# Varying a helical minibinder against a sponge cystatin-like protein

Our target was cystatin-A-like isoform X1 from Dysidea avara, or possibly one domain of it: MTRRKCDPVDPDDPTRFQRCTPPKQATSEIQSIADRVKVDAEKRLGKRFAMYKAIDYETQTVDGLNFKVKVQVSPQTPSYIELVVLRDLMGKYKLIKVESVNS

We began with this 88-residue minibinder: NEEEELEREFERILRAARSMSAAERRRIARLLRDQYRAAALFGASEEEILRNFERILRRFAPSLSSAEVQRLMRLLRRAVRRFARAQQ

This is the structural model for those sequences.
């Protein structure tokens, strides 16, 4: 099953969130965001990542910004995780969700 | 520097709301500056930026009337357009 580009944070919100942009190639700024939550991601998955390179990302405007970041975590047979990171209205970063993905 | 200029301009705009204290204005101006920088860096549209500005005002400056919020949003829209032009 292909990765969904973006999901609304709350589909029942009457103020309807902005549609996600198409995936963009990761930048150094996105790598920095992924780095902020790396320890939390490792803890939730019960793993230590051999590598941790952001590949692409999507944004969604919510109360703040959600970043959906695809991160390569193994150099062998590409292994990926997907992060959902919230930058809230106060500029604080929080890992909302992490899961392993195959592509 | 650019961050100080953004913060000062937002603080100046917030003076249009008589119900805000000086401390409240400074706090809100920093939130607007930080939100603007992040959103612009990641390619958010003007409307996306302004939507989050309004959320900041309503959540962190609840003393503002709807009329005050609307007035501030008109001023903030003009400022955001000015900042976008200055970056070209």
């Amino acid at each position: 099953m292909t990765r969904r580009k973006c999901d609304p944070v709350d589909p029942d919100d009457p103020t309807r969130f902005q549609r996600c942009t198409p995936p963009k190639q990761a930048t150094s700024e996105i790598q920095s965001i992924a780095d902020r939550v790396k320890v939390d991601a490792e803890k939730r998955l019960g793993k230590r990542f051999a590598m941790y390179k952001a590949i692409d990302y999507e944004t969604q405007t919510v109360d703040g910004l959600n970043f959906k970041v695809k991160v390569q975590v193994s150099p062998q047979t590409p292994s990926y995780i997907e992060l959902v990171v919230l930058r809230d209205l106060m500029g604080k970063y929080k890992l909302i969700k992490v899961e392993s993905v195959n592509s | 520097n650019e961050e100080e200029e953004l913060e000062r301009e937002f603080e100046r705009i917030l003076r249009a709301a008589r119900s805000m204290s000086a401390a409240e204005r400074r706090r809100i101006a920093r939130l607007l500056r930080d939100q603007y920088r992040a959103a612009a860096l990641f390619g958010a549209s003007e409307e996306e930026i302004l939507r989050n500005f309004e959320r900041i005002l309503r959540r962190f400056a609840p003393s503002l009337s709807s009329a005050e919020v609307q007035r501030l949003m008109r001023l903030l829209r003009r400022a955001v357009r000015r900042f976008a032009r200055a970056q070209q």

Let's look at the site. The binder's second helix lay against target E29 and I30, in a helix, and Y57, F67 and R87, in strands. Its third helix met target T61 and two loops, one running from V62 to G64 and the other carrying L89 and M90.

All structures and outcomes here came from computation, with nothing measured at the bench. Each variant was built on the best design so far, the incumbent, and compared with it.

## 1. N52D/R59V

Binder N52 hydrogen-bonded to the backbone of target V62 and G64 and rested against G64 and L89, while binder R59 only grazed L89. Incorporating N52D/R59V was predicted to reduce affinity sharply, and no reliable pose emerged. Aspartate lacks asparagine's hydrogen-bond donor and would bring negative charge near target D63, but we could not separate that from the loss of the arginine.

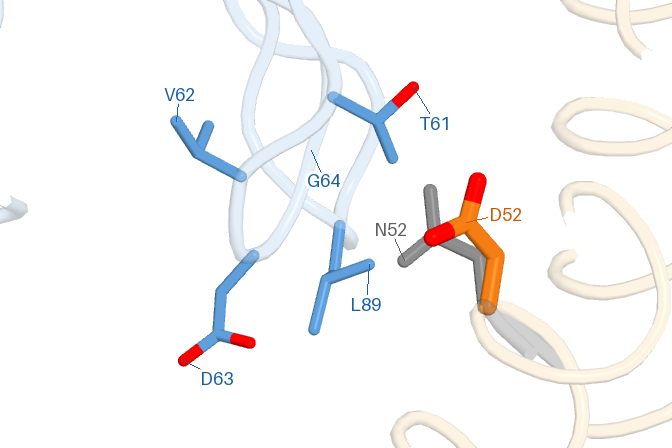
N52D beside target V62, D63, G64 and L89, with the old side chain gray, the new one orange and target residues blue. In every panel, a dashed line is a polar contact in that particular model; only those that persist from model to model count as bonds in the text.

## 2. L41Y

Over on the second helix, binder L41 leaned on target E29. Carrying L41Y, the binder was expected to bind far worse than the incumbent, and its placement became uncertain. Perhaps a broad, rigid ring could not be accommodated beside that glutamate.

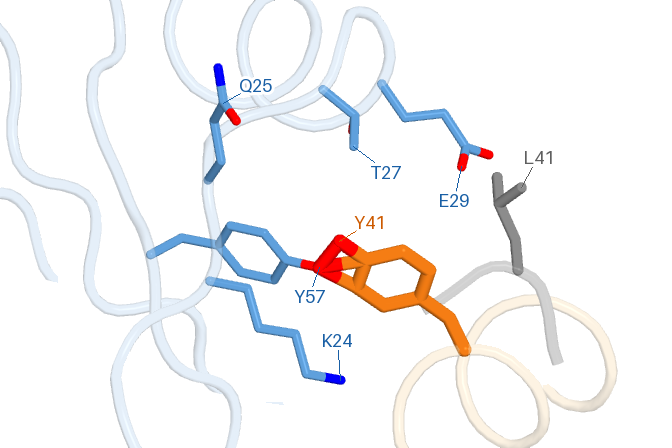
L41Y with target K24, T27, E29 and Y57.

## 3. R51A/I56F

Binder R51 had no lasting contact with the target, whereas I56 sat against target L89. With R51A/I56F, computed affinity fell far below the incumbent's, leaving no trustworthy complex to inspect. Phenylalanine may have crowded L89, though removing R51 could also have mattered.

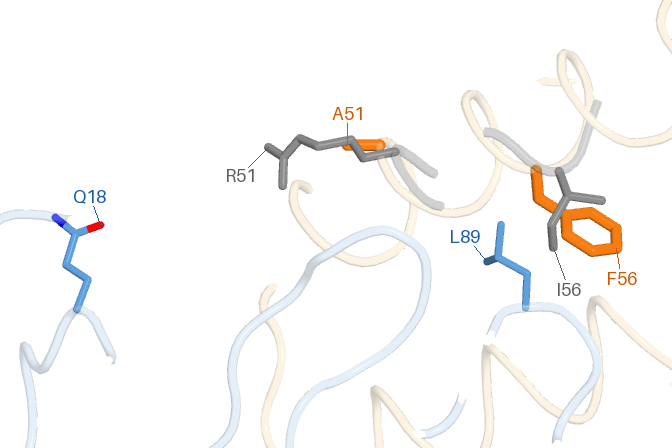
R51A/I56F with target Q18 and L89.

## 4. F42Y/F60Y

Here both mutations added a hydroxyl to a ring. Binder F42 nestled among target E29, I30, I33, Y57 and F67, and binder F60 covered L89 and M90. The predicted verdict on F42Y/F60Y was strongly destabilizing for binding, with no dependable pose. Burying a hydroxyl without a partner is costly, and either ring, or both, might have paid that price.

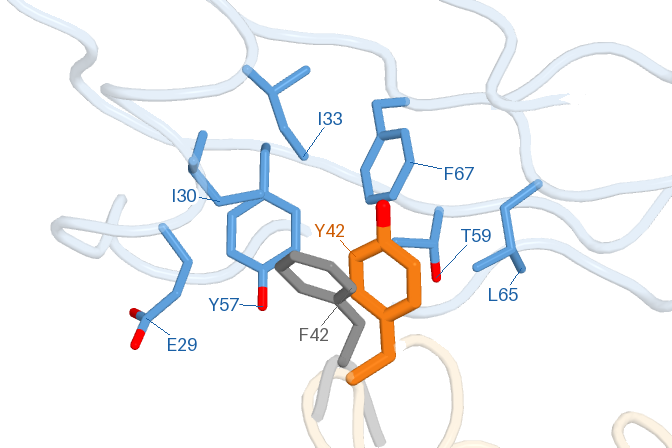
F42Y, with the variant laid onto the earlier design's pose, among target E29, I30, I33, Y57 and F67.

## 5. L31A/Q35R

Binder L31 brushed target L89 and M90, and binder Q35 lightly touched G64, L65 and R87 through L89. Following L31A/Q35R, modelled binding was greatly reduced, and the binder found no clear position. The new arginine may have repelled target R87, or the smaller alanine may have left the helices less well supported.

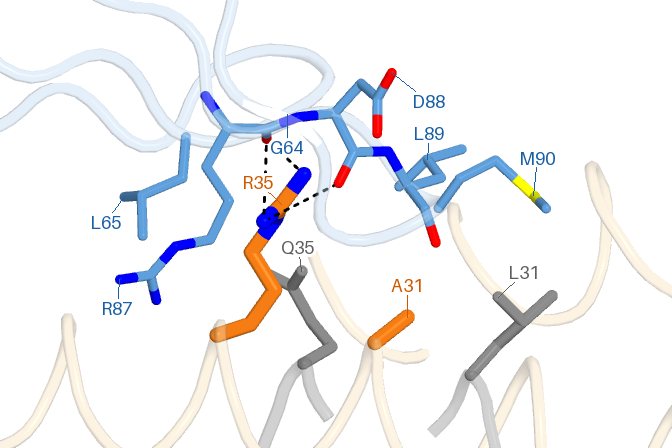
L31A/Q35R with target L65, R87, D88, L89 and M90.

## 6. R55D

Binder R55 lay along target D63, formed a salt bridge with it and hydrogen-bonded to the backbone of V62. According to the prediction, R55D made the binder much worse at holding the target, and no convincing pose remained. The likely reason was that a long, positive hydrogen-bond donor had given way to a short acid facing another acid.

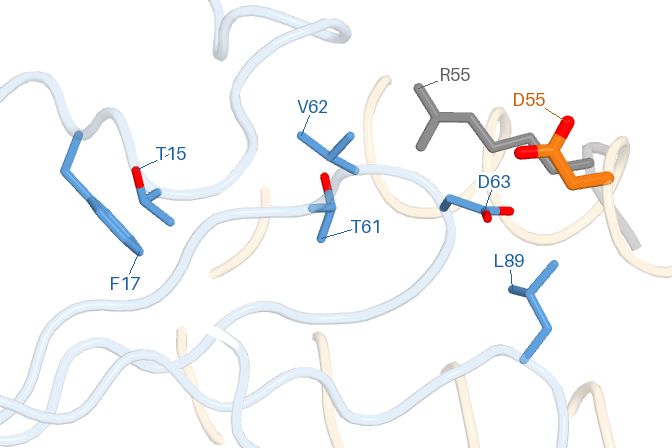
R55D with target T61, V62, D63 and L89.

## 7. L41I/I56L

Next came an exchange of isomers at binder L41, against target E29, and binder I56, against target L89. Incorporating L41I/I56L was predicted to lower affinity greatly, with no well-defined complex. Size and hydrophobicity were unchanged, so side-chain branching presumably mattered at one position or both.

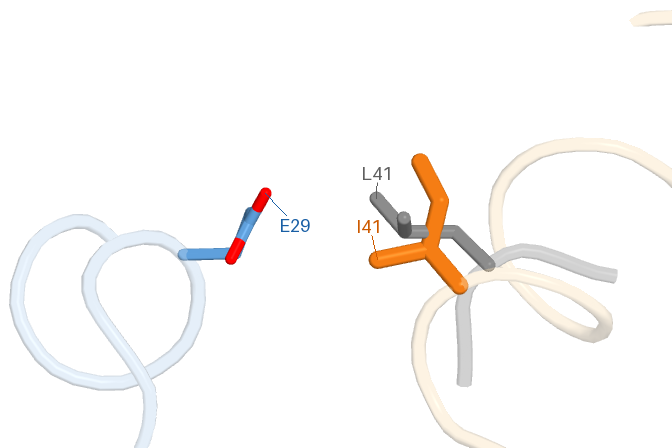
L41I with target E29.

## 8. A38V

Binder A38 touched target R87 with its small methyl side chain. Carrying A38V, the binder was expected to bind far better, and this variant became the incumbent.

V38 still rested on R87. Nearby, binder F42 gained contact with target L65, while binder L41 largely slipped off E29. Valine probably filled spare room beside the arginine's hydrocarbon stem and helped settle the helix against the target.

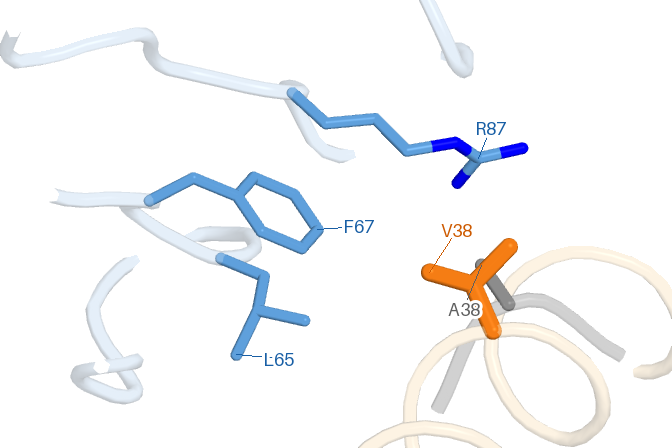
A38V with target L65, F67 and R87.

## 9. R55F

With V38 in place, we returned to binder R55, the partner of target D63 and the V62 backbone. With R55F, computed affinity dropped steeply, and the pose could not be trusted. A neutral ring had now fared like an acid, which suggested that the arginine's charge and hydrogen bonding mattered, beyond mere bulk.

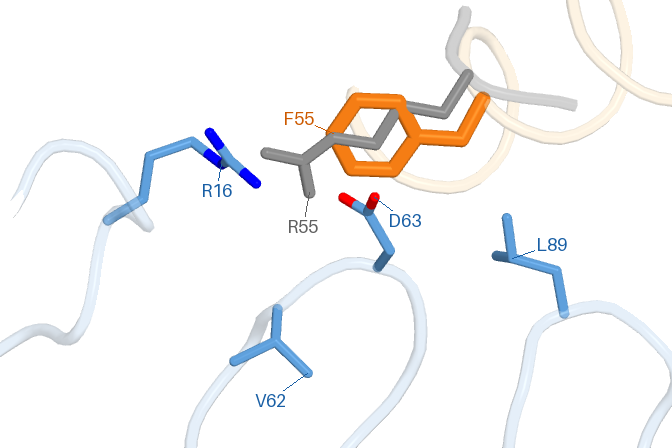
R55F with target R16, V62, D63 and L89.

## 10. A39R

Binder A39, next door to V38, made no consistent contact with the target. The predicted verdict on A39R was heavily destabilizing for binding, and the model gave no firm placement. A long, charged side chain may have been hard to bury near the nonpolar target L65.

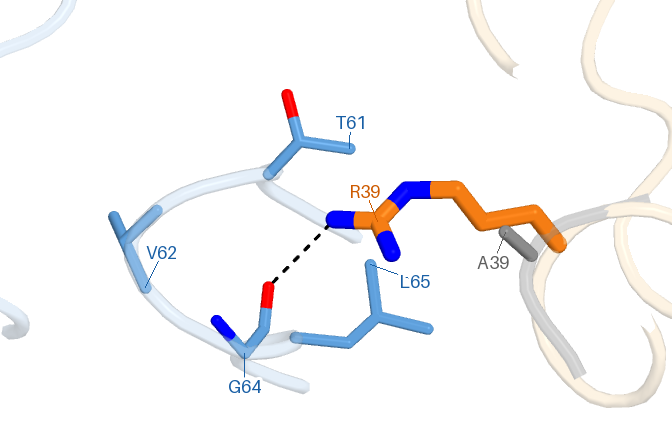
A39R with target T61, V62, G64 and L65.

## 11. R59Q

In the incumbent, binder R59 also formed a salt bridge with target D63. Following R59Q, modelled binding was much weaker.

This time we had a pose to read. Q59 merely skimmed target L89, the salt bridge was gone, and binder F42 lost contact with target L65. Positive charge seemed valuable here, which may also help explain the outcome of N52D/R59V.

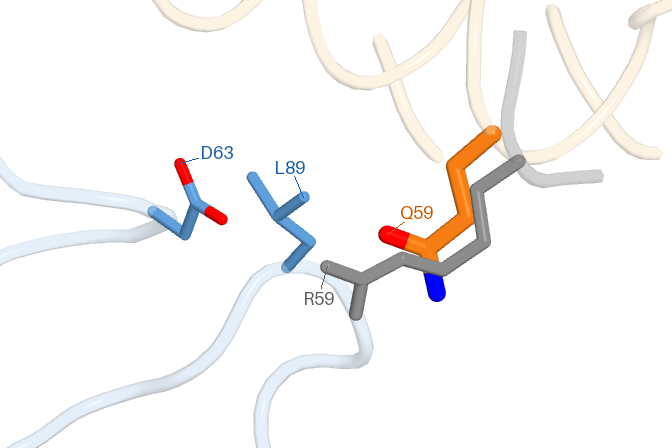
R59Q with target D63 and L89.

## 12. F60H

Binder F60 now lay mainly against target M90. According to the prediction, F60H made the binder far worse at holding the target.

H60 still touched M90, and binder R59 even gained contact with target L89, so the contacts alone did not explain the drop. A smaller, more polar ring may simply have covered this greasy loop less well.

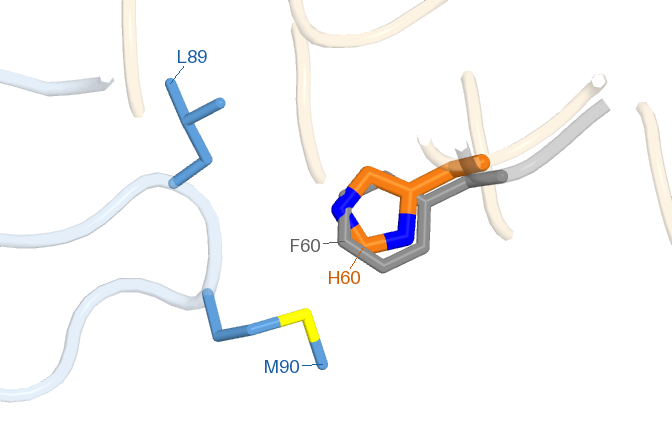
F60H with target L89 and M90.

## 13. E48I

Binder E48, which had hydrogen-bonded to target T61 in the starting design, rested against T61 and R19 in the incumbent. Incorporating E48I was predicted to cut affinity severely, and no credible pose survived. A flexible acid plausibly suited this polar, partly positive spot better than a branched hydrocarbon did.

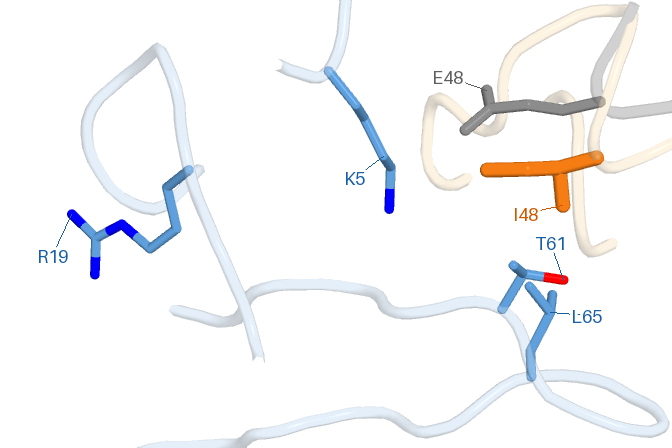
E48I with target K5, R19, T61 and L65.

## 14. L6M/L41R

Binder L6, in the first helix, had no regular contact with the target, and L41 by now scarcely reached target E29. Carrying L6M/L41R, the binder was expected to bind better, and both mutations entered the incumbent.

R41 lay against E29 and formed a salt bridge with it, while M6 still made no stable contact. Unlike tyrosine or isoleucine, arginine offered flexible reach and a complementary charge. That was a plausible explanation, but neither mutation was tested alone, so neither could claim the gain.

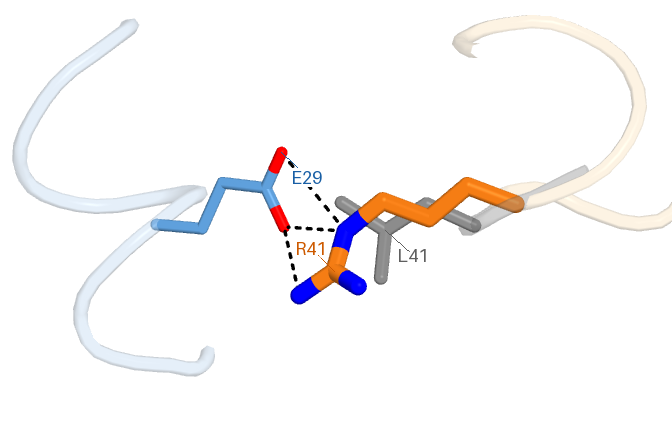
L41R with target E29.

## 15. A39L

Back at binder position 39, the alanine still had no steady partner on the target. With A39L, computed affinity rose above the incumbent's, and the leucine was carried forward.

L39 reached target L65, and binder F60 regained target L89. Binder Q35 traded hydrogen bonds with the backbone of target D88 and L89 for one with R87. Recall the predicted loss with arginine here: the space apparently favored a nonpolar side chain of moderate size.

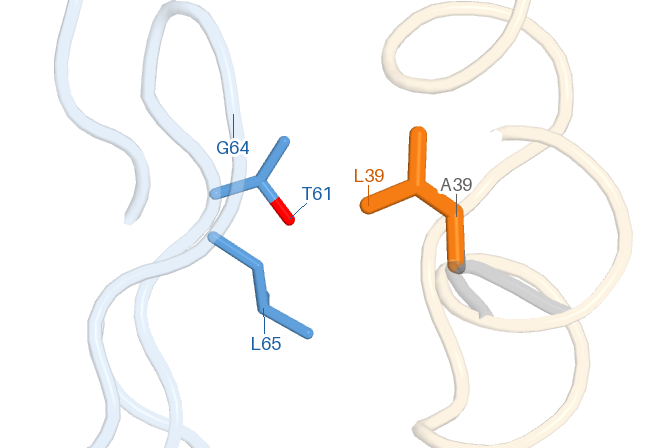
A39L with target T61, G64 and L65.

## 16. F42V

Binder F42 now spanned target E29, I30, Y57, T59, L65 and F67. The predicted verdict on F42V was strongly destabilizing for binding.

Of those partners, V42 kept only F67, though its backbone hydrogen-bonded to target K24. The third helix's contacts shifted too: binder N52 gained contact with target G64 but lost its hydrogen bond to the V62 backbone, while binder R55 bonded there and touched L89. Valine was probably too small to fill the space the ring had occupied.

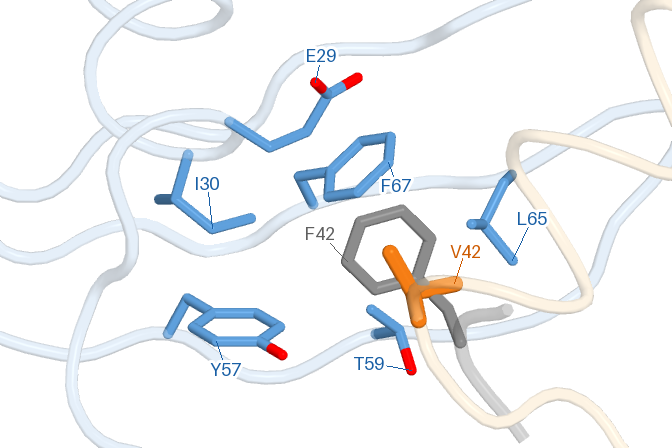
F42V with target E29, I30, Y57, T59, L65 and F67.

## The resulting design

The best design overall carried L6M/A38V/A39L/L41R: NEEEEMEREFERILRAARSMSAAERRRIARLLRDQYRVLARFGASEEEILRNFERILRRFAPSLSSAEVQRLMRLLRRAVRRFARAQQ

Its predicted binding was far better than the starting design's, and its interface was modelled with confidence.

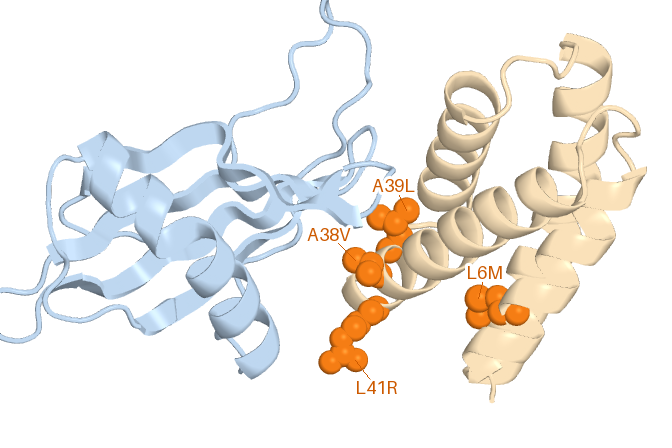
The whole final complex, with the target pale blue, the binder pale orange and side chains that differ from the start as orange spheres.

## What this target wanted from a binder

So what should you take away? On the second helix, the predictions favored a nonpolar cluster: phenylalanine at binder position 42 against target I30, Y57, L65 and F67, valine at 38 against R87, and leucine at 39 against L65. Beside these, binder Q35 hydrogen-bonded to R87 and R41 paired with E29, although R41 was only assessed together with M6.

On the third helix, they favored arginines at 55 and 59 facing target D63, glutamate at 48 by T61, and phenylalanine at 60 over L89 and M90. Binder N52 bonded to the backbone of target V62 and G64, I56 met L89, and L31, from the second helix, met M90. Those residues were only changed in paired mutations, so their individual importance remained open.

The predictions argued against removing the positive charges near D63, shrinking F42, making the ring at 60 more polar, or placing arginine at 39, tyrosine at 41 or isoleucine at 48. Overall, they favored keeping the existing anchors and filling the gaps beside them with modest nonpolar side chains.